The starting design is a 91-residue helical minibinder that lays its third and fourth helices across a surface made mostly of loops. Its target is a bacterial MIP18 family-like domain-containing protein.

Target sequence: MVAEKEVWEALKQVIDPELGVNIVDLGLVYEVHCTPEGRVQVKMTMTTPACPLSRYLTDAVEAALWRLDGVSAVDVQLVWDPPWHAGMMTEEAKRALGWIR

Starting design: REEMLREFDRRFERLAESAPGDLRRFIYRIRRRLKRELRKGLRDYRDQNRLMESIDRRIRRFLGDRMDEYYPHYLGLHTIVLNRILWYFAQ

A model of the two together, with the target as the first chain:
């Protein structure tokens, strides 16, 4: 049994190496679901379809989730709908990038 | 705004300085192309993705069989271009 809160916290530890900001604040994580059996399901995307590091990032997500207590299966799905855009970022992400104060 | 534009130019310059002759010139060509395309204006995320994909294809074609040797430059250039395009839309 895995708490959804712990999944989101783990995902915040995963950094996009191109932007240097965690994937949750970038708005890359679209869905998180946890089953009573301990299956963790994540739907996520990339900032661009031309991302050379998509495998690195999905592998990092899987690794972060497998470290959680009670996980029996991890399913990370890369999706492209809706297409990601910069408006999906939190204010914290924009601040970290130096776009705003 | 002016401060960020100078920072992007510095990033291009740092990458180019670490590159051998023909790759250095290519990096500057990408910077010029990116500036040209951004002056035309991008309307939405479809234009963003199209421009990013177009530049990525140009980098891959230029490097060709040299991709393994210059993979850090490929990643560096891809990163700078992506950040610049995204910053365009953040304004």
């Amino acid at each position: 049994m895995v708490a959804e809160k712990e999944v989101w916290e783990a995902l915040k530890q995963v950094i996009d190496p191109e932007l240097g900001v965690n994937i949750v604040d970038l708005g890359l994580v679209y869905e998180v679901h946890c089953t009573p059996e301990g299956r963790v399901q994540v739907k996520m995307t990339m900032t661009t379809p031309a991302c050379p590091l998509s495998r690195y990032l999905t592998d990092a997500v899987e690794a972060a989730l497998w470290r959680l207590d009670g996980v029996s299966a991890v399913d990370v799905q890369l999706v492209w709908d809706p297409p990601w855009h910069a408006g999906m970022m939190t204010e914290e992400a924009k601040r970290a990038l130096g776009w705003i104060r | 705004r002016e401060e960020m534009l100078r920072e992007f130019d510095r990033r291009f310059e740092r990458l180019a300085e670490s590159a051998p002759g023909d790759l250095r010139r290519f990096i500057y060509r990408i910077r010029r192309r990116l500036k040209r395309e951004l002056r035309k204006g991008l309307r939405d995320y479809r234009d963003q993705n199209r421009l990013m994909e177009s530049i990525d294809r140009r980098i891959r074609r230029f490097l060709g069989d040299r991709m393994d040797e210059y993979y850090p430059h490929y990643l560096g250039l891809h990163t700078i271009v992506l950040n610049r395009i995204l910053w365009y839309f953040a304004q």

On the binder's third helix, Y45, N49, M52 and D56 rest against the target's P83, P49, T48 and A50, respectively. On the fourth, Y74 and L75 cover target P52, while H78, T79 and N83 hydrogen-bond to target E18 and L82 lies beside it. Farther along, binder L86, W87 and A90 gather around target W99. All structures and outcomes described here are computed, not measured.

## Design 1: position 84

R84→M is predicted to be helpful. The position lies on the binder's fourth helix, but neither arginine nor methionine touches the target steadily, so the contacts do not explain the gain. This becomes the working design.

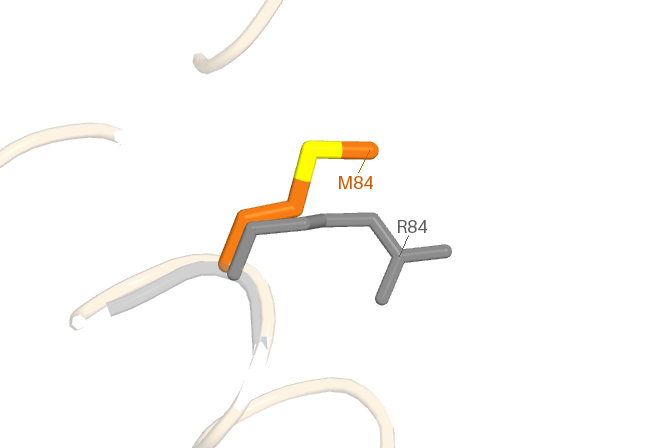
R84→M is shown with the old side chain in gray and the new in orange; target residues, blue in these close-ups, are too distant to appear here. The close-ups each come from a single predicted structure, whose polar contacts are dashed; the text goes by what most predictions agree on, which may be fewer bonds.

## Design 2: positions 53 and 79

E53→F/T79→D ranks far lower than the working design. Binder E53 only grazes target P49 and A50, whereas T79 hydrogen-bonds to target E18. The variant has no reliable predicted placement. Aspartate would put a negative charge beside that glutamate, a plausible cause, although the bulky phenylalanine may contribute. Neither change is kept.

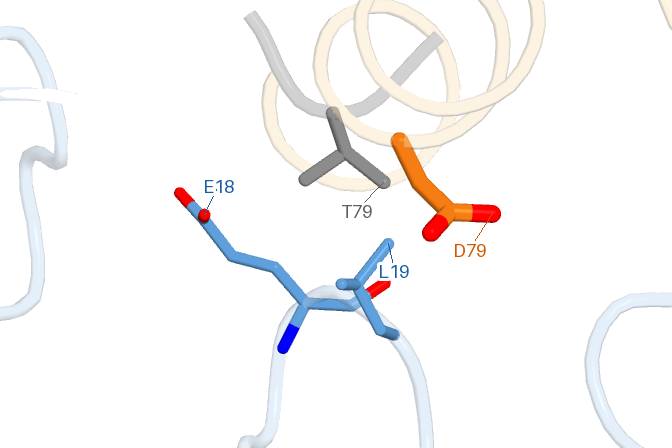
T79→D is shown beside target E18 and L19.

## Design 3: position 52

M52→R is expected to reduce affinity. The third-helix methionine lies against target T48, while arginine instead forms a salt bridge with target E18. The binder shifts, bringing its M4 against target G98 and W99 but separating its D56 from target A50, and its Y74 and L75 from target P52. The salt bridge apparently does not repay the disturbed fit, and M52 stays.

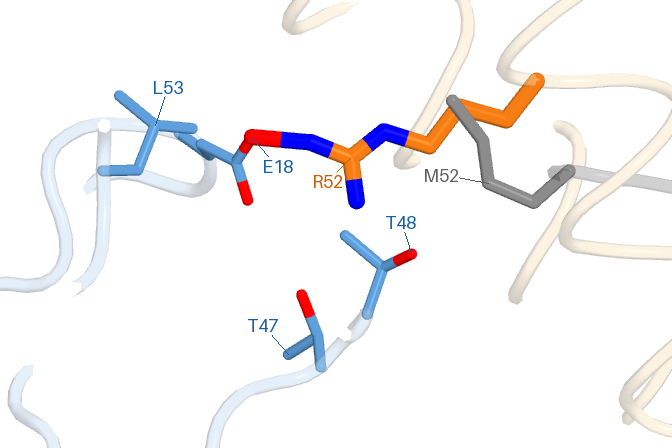
M52→R is shown with target E18, T47, T48 and L53.

## Design 4: position 83

N83→R is predicted to be harmless, ranking about level with the working design. Asparagine hydrogen-bonds to the backbone of target E18. Arginine keeps that bond and also reaches target L19, bonding to its backbone and lying against it, while binder T79 adds a backbone hydrogen bond to target E18. These additions bring no clear gain, so the working design is unchanged.

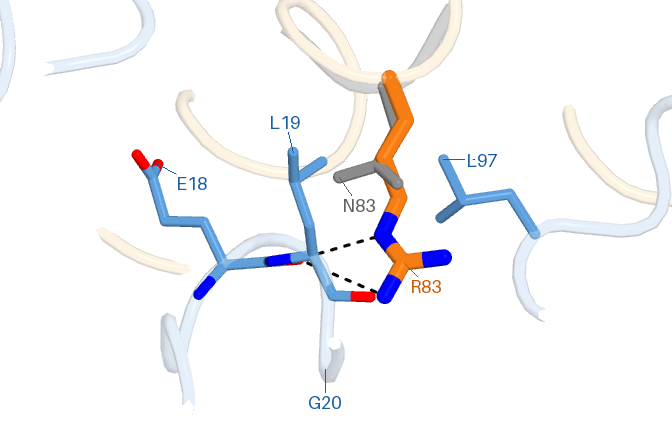
N83→R is shown with target E18, L19, G20 and L97.

## Design 5: positions 49, 75 and 83

With N49→H/L75→M/N83→R, the binder is predicted to bind more tightly. H49 preserves the contact with target P49 and adds a hydrogen bond to the backbone of target W84. The flexible M75 covers target P52 and L53, as leucine does, and extends to E18. R83 repeats its contacts from design 4. Since it makes little difference alone, the gain may come from the other changes or from the combination. All three are carried forward.

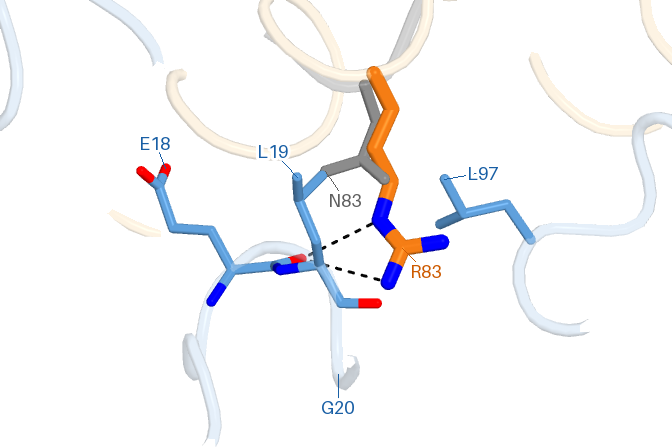
N83→R, one of this design's changes, is shown near target E18, L19, G20 and L97.

## Design 6: positions 48, 75 and 82

Q48→Y/M75→Y/L82→F is predicted to be very harmful. Binder Q48 only brushes the target around T47 and W84, but M75 and L82 sit closely against target E18 and the stretch from T48 to L53. With aromatic rings at all three positions, no dependable arrangement of the complex emerges. Crowding is a reasonable guess, though it cannot be assigned to any one ring. The changes are dropped.

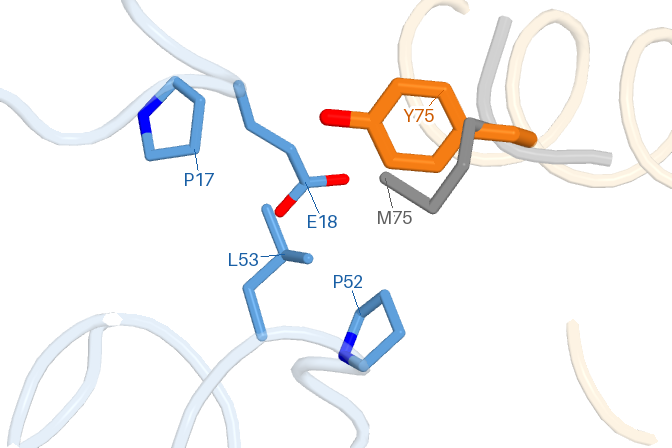
M75→Y is shown with target P17, E18, P52 and L53.

## Design 7: positions 71 and 86

Y71→W/L86→I is expected to enhance affinity. On the fourth helix, Y71 only skims target L53, whereas the larger tryptophan settles against target P52. Proline rings often pair well with aromatic faces. I86 retains leucine's hydrophobic partners, target L19, W84 and W99, and binder L82 picks up target T47. Either change could be responsible, and both enter the working design.

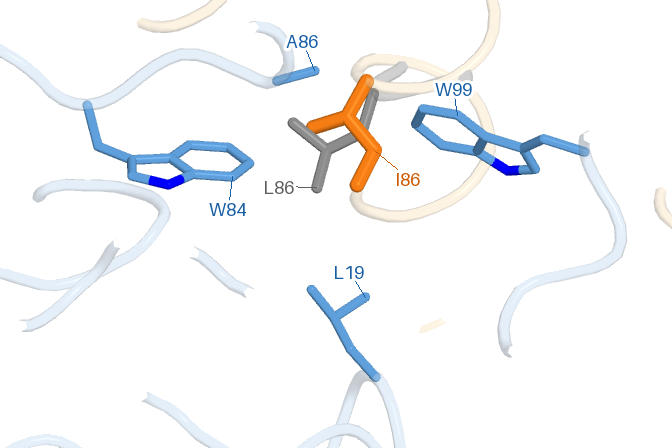
L86→I is shown among target L19, W84, A86 and W99.

## Design 8: position 42

L42→R ranks higher. This residue is in a binder loop and has no steady contact with the target before or after the change. Elsewhere, binder L82 loses its contact with target T47, so the interface offers no evident reason for the gain. R42 is carried forward.

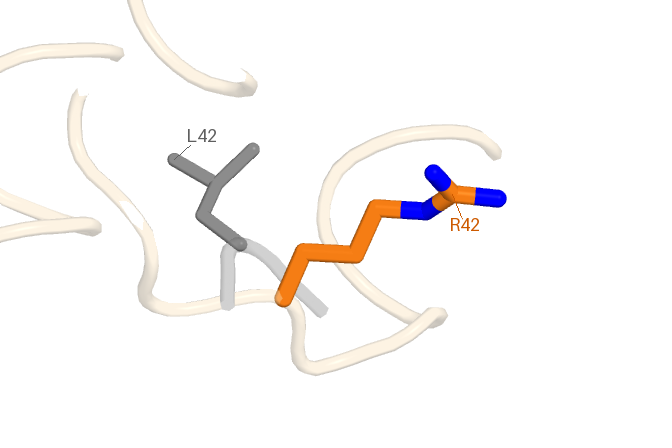
L42→R is shown with no target residue near enough to draw.

## Design 9: position 82

With L82→F, the binder is predicted to bind much more weakly. Leucine fits against target E18 and T48, while phenylalanine meets L19 and T47 instead. Binder M52, E53 and M75 also lose their contacts with target T48, P49 and E18, respectively. The ring seems too bulky for this central spot, which could also account for part of the outcome in design 6. L82 stays.

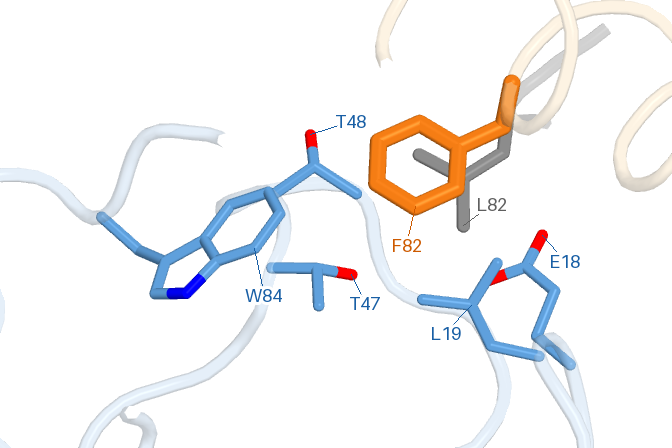
L82→F is shown with target E18, L19, T47, T48 and W84.

## Design 10: position 78

H78→F is predicted to be harmful. Histidine lies against target P52 and hydrogen-bonds to both target E18 and the backbone of A50. Phenylalanine touches these residues, plus target T48 and C51, but its ring cannot make those bonds. Binder T79 also loses its backbone bond to target E18. Broader nonpolar contact appears to be a poor substitute for well-placed polar atoms, and H78 is retained.

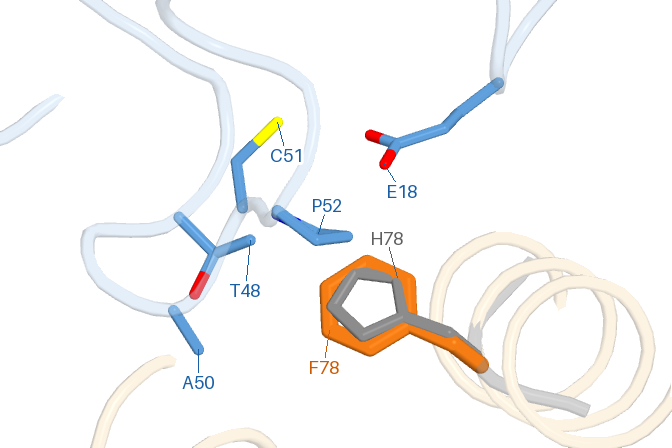
H78→F is shown with target E18, T48, A50, C51 and P52.

## Design 11: positions 4 and 83

M4→W/R83→D is expected to reduce affinity sharply. On the first helix, W4 turns a glancing contact into a closer fit with target G98 and W99, including a hydrogen bond to the G98 backbone. D83, however, loses arginine's bonds to the backbone of target E18 and L19. A short, negative side chain seems ill suited to backbone carbonyls and a nearby glutamate, though its effect is not separated from that of W4. Both are discarded.

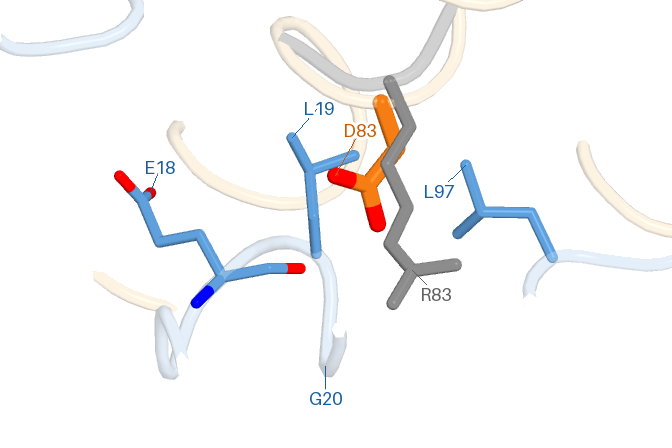
R83→D is shown near target E18, L19, G20 and L97.

## Design 12: positions 49 and 52

H49→F/M52→P ranks far lower. In the working design, these third-helix residues contact target P49 and T48, and H49 bonds to the backbone of target W84. The variant cannot be placed on the target with confidence. Phenylalanine's ring cannot supply that bond, and proline tends to disrupt helices, so either could be at fault. Neither is adopted.

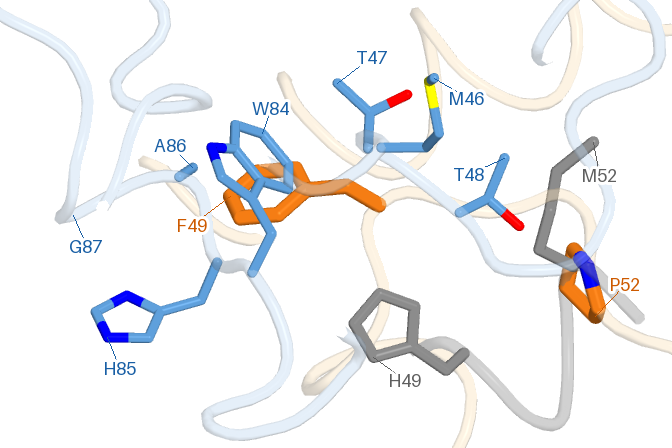
H49→F/M52→P is laid onto the earlier design's pose, beside target M46 to T48 and W84 to G87.

## Design 13: positions 71, 78 and 83

W71→A/H78→K/R83→K is predicted to be very harmful. A71 no longer reaches target P52. K78 gives up histidine's hydrogen bonds to target E18 and A50, and K83 touches target L19 without arginine's backbone bonds. Binder Y74 also comes away from target P52. The losses cannot be apportioned, but they suggest that positive charge near target E18 is not enough without suitable bonding geometry. The working design stands.

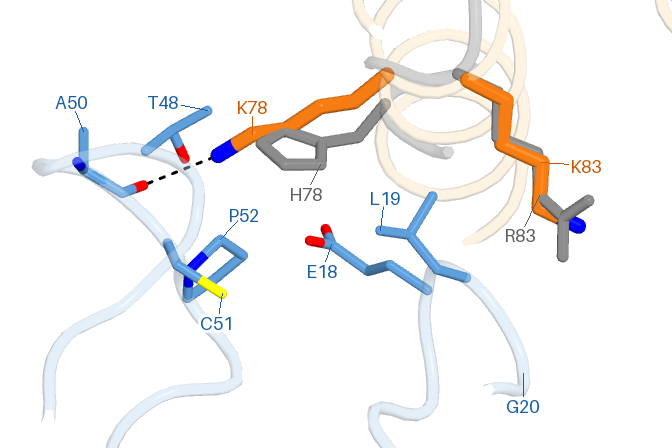
H78→K/R83→K is shown with target E18, L19, G20, T48, A50, C51 and P52.

## Design 14: position 83

R83→S is expected to reduce affinity. Serine makes only fleeting contact with target L19 and W99, and the bonds to the backbone of target E18 and L19 disappear. Binder W71 and L82 also lose target P52 and E18, respectively. Asparagine and arginine, which rank alike in design 4, both reach the E18 backbone, and serine is probably too short to do so. R83 stays.

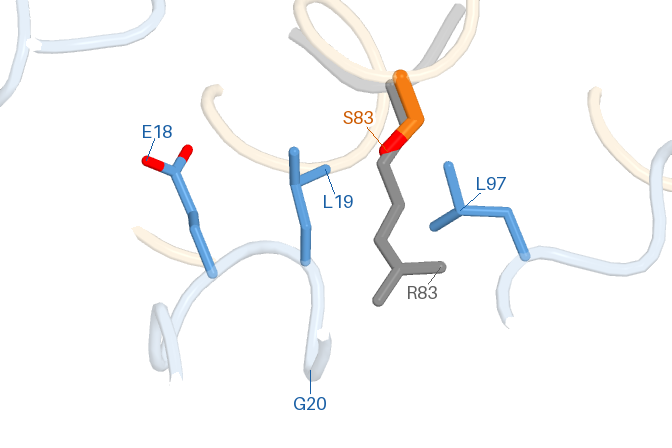
R83→S is shown with target E18, L19, G20 and L97.

## Design 15: positions 83, 87 and 90

With R83→M/W87→V/A90→V, the binder is predicted to bind far more weakly. M83 still lies against target L19 but makes no hydrogen bonds there. Both valines touch target W99, and V90 also reaches target K94, yet binder L82 loses target E18 and T48. The missing bonds, the smaller side chain at 87 and valine's modest helix preference could all contribute. None of the changes is kept.

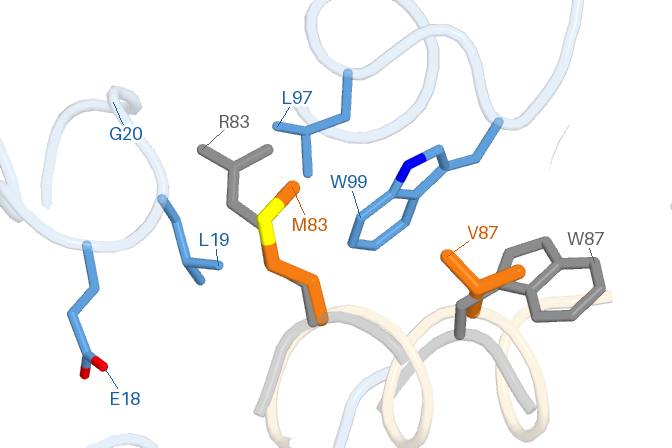
R83→M/W87→V is shown with target E18, L19, G20, L97 and W99.

## Design 16: position 4

M4→D is predicted to be harmless, with little change in rank. Methionine and aspartate both merely brush target G98 and W99. Elsewhere, binder Q48 gains a bond to the backbone of target A86, and I86 reaches target T47 and M89, without clear benefit. This peripheral position seems to tolerate very different chemistry, and the working design keeps M4.

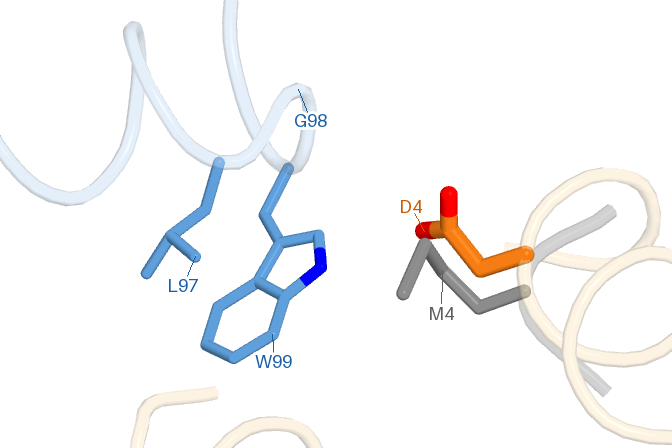
M4→D is shown near target L97, G98 and W99.

## Design 17: positions 4, 45 and 74

M4→R/Y45→S/Y74→N ranks much lower. R4 bonds to the backbone of target G98 and touches W99, but S45 keeps only target H85, losing P83, and N74 leaves target P52. The binder shifts, and its H78 loses the bond to the backbone of target A50. Removing the tyrosine rings from these prolines is a likely cause, though no change is isolated. All three are set aside.

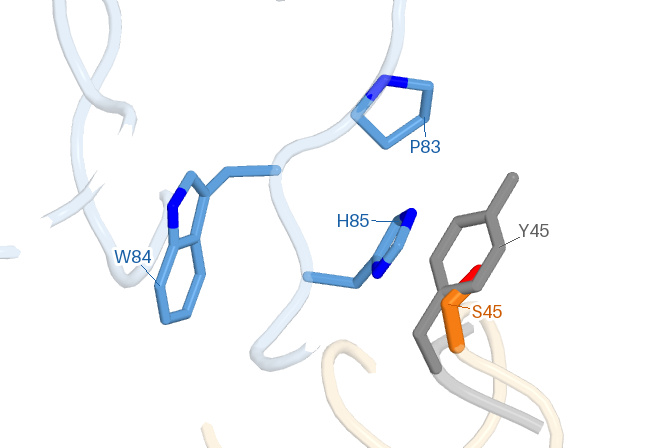
Y45→S is shown with target P83, W84 and H85.

## What this target wants

The best design overall is design 8, which carries L42→R/N49→H/Y71→W/L75→M/N83→R/R84→M/L86→I. It ranks far higher than the start, and its interface is predicted with confidence.

Final design: REEMLREFDRRFERLAESAPGDLRRFIYRIRRRLKRELRKGRRDYRDQHRLMESIDRRIRRFLGDRMDEYWPHYMGLHTIVLRMIIWYFAQ

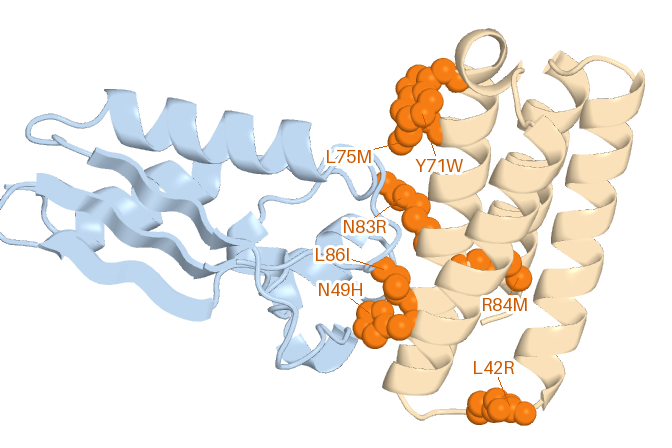
The final complex is shown with the target in pale blue, the binder in pale orange and the side chains that differ from the start as orange spheres.

The predictions favor a fourth helix that surrounds target E18 with well-placed hydrogen-bonding groups. These are histidine at binder position 78, threonine at 79, and a side chain at 83 that reaches the target backbone, such as arginine or asparagine. Between them, position 82 suits leucine over a bulky ring.

Around this polar center, the favored designs cover the target's prolines and hydrophobic residues. Binder W71, Y74 and M75 meet target P52, while binder I86, W87 and A90 meet target W99. On the third helix, Y45, H49 and M52 lie along target P83, P49 and T48, with H49 also bonding to the W84 backbone. Except at 52, the evidence for these choices comes from combined changes. Binder R42 and M84 help for reasons the contacts do not reveal.

The predictions argue against phenylalanine at 78 or 82, serine at 83 and arginine at 52. Less directly, they also disfavor acidic residues near target E18, proline in the third helix and the removal of aromatic rings that cover target prolines.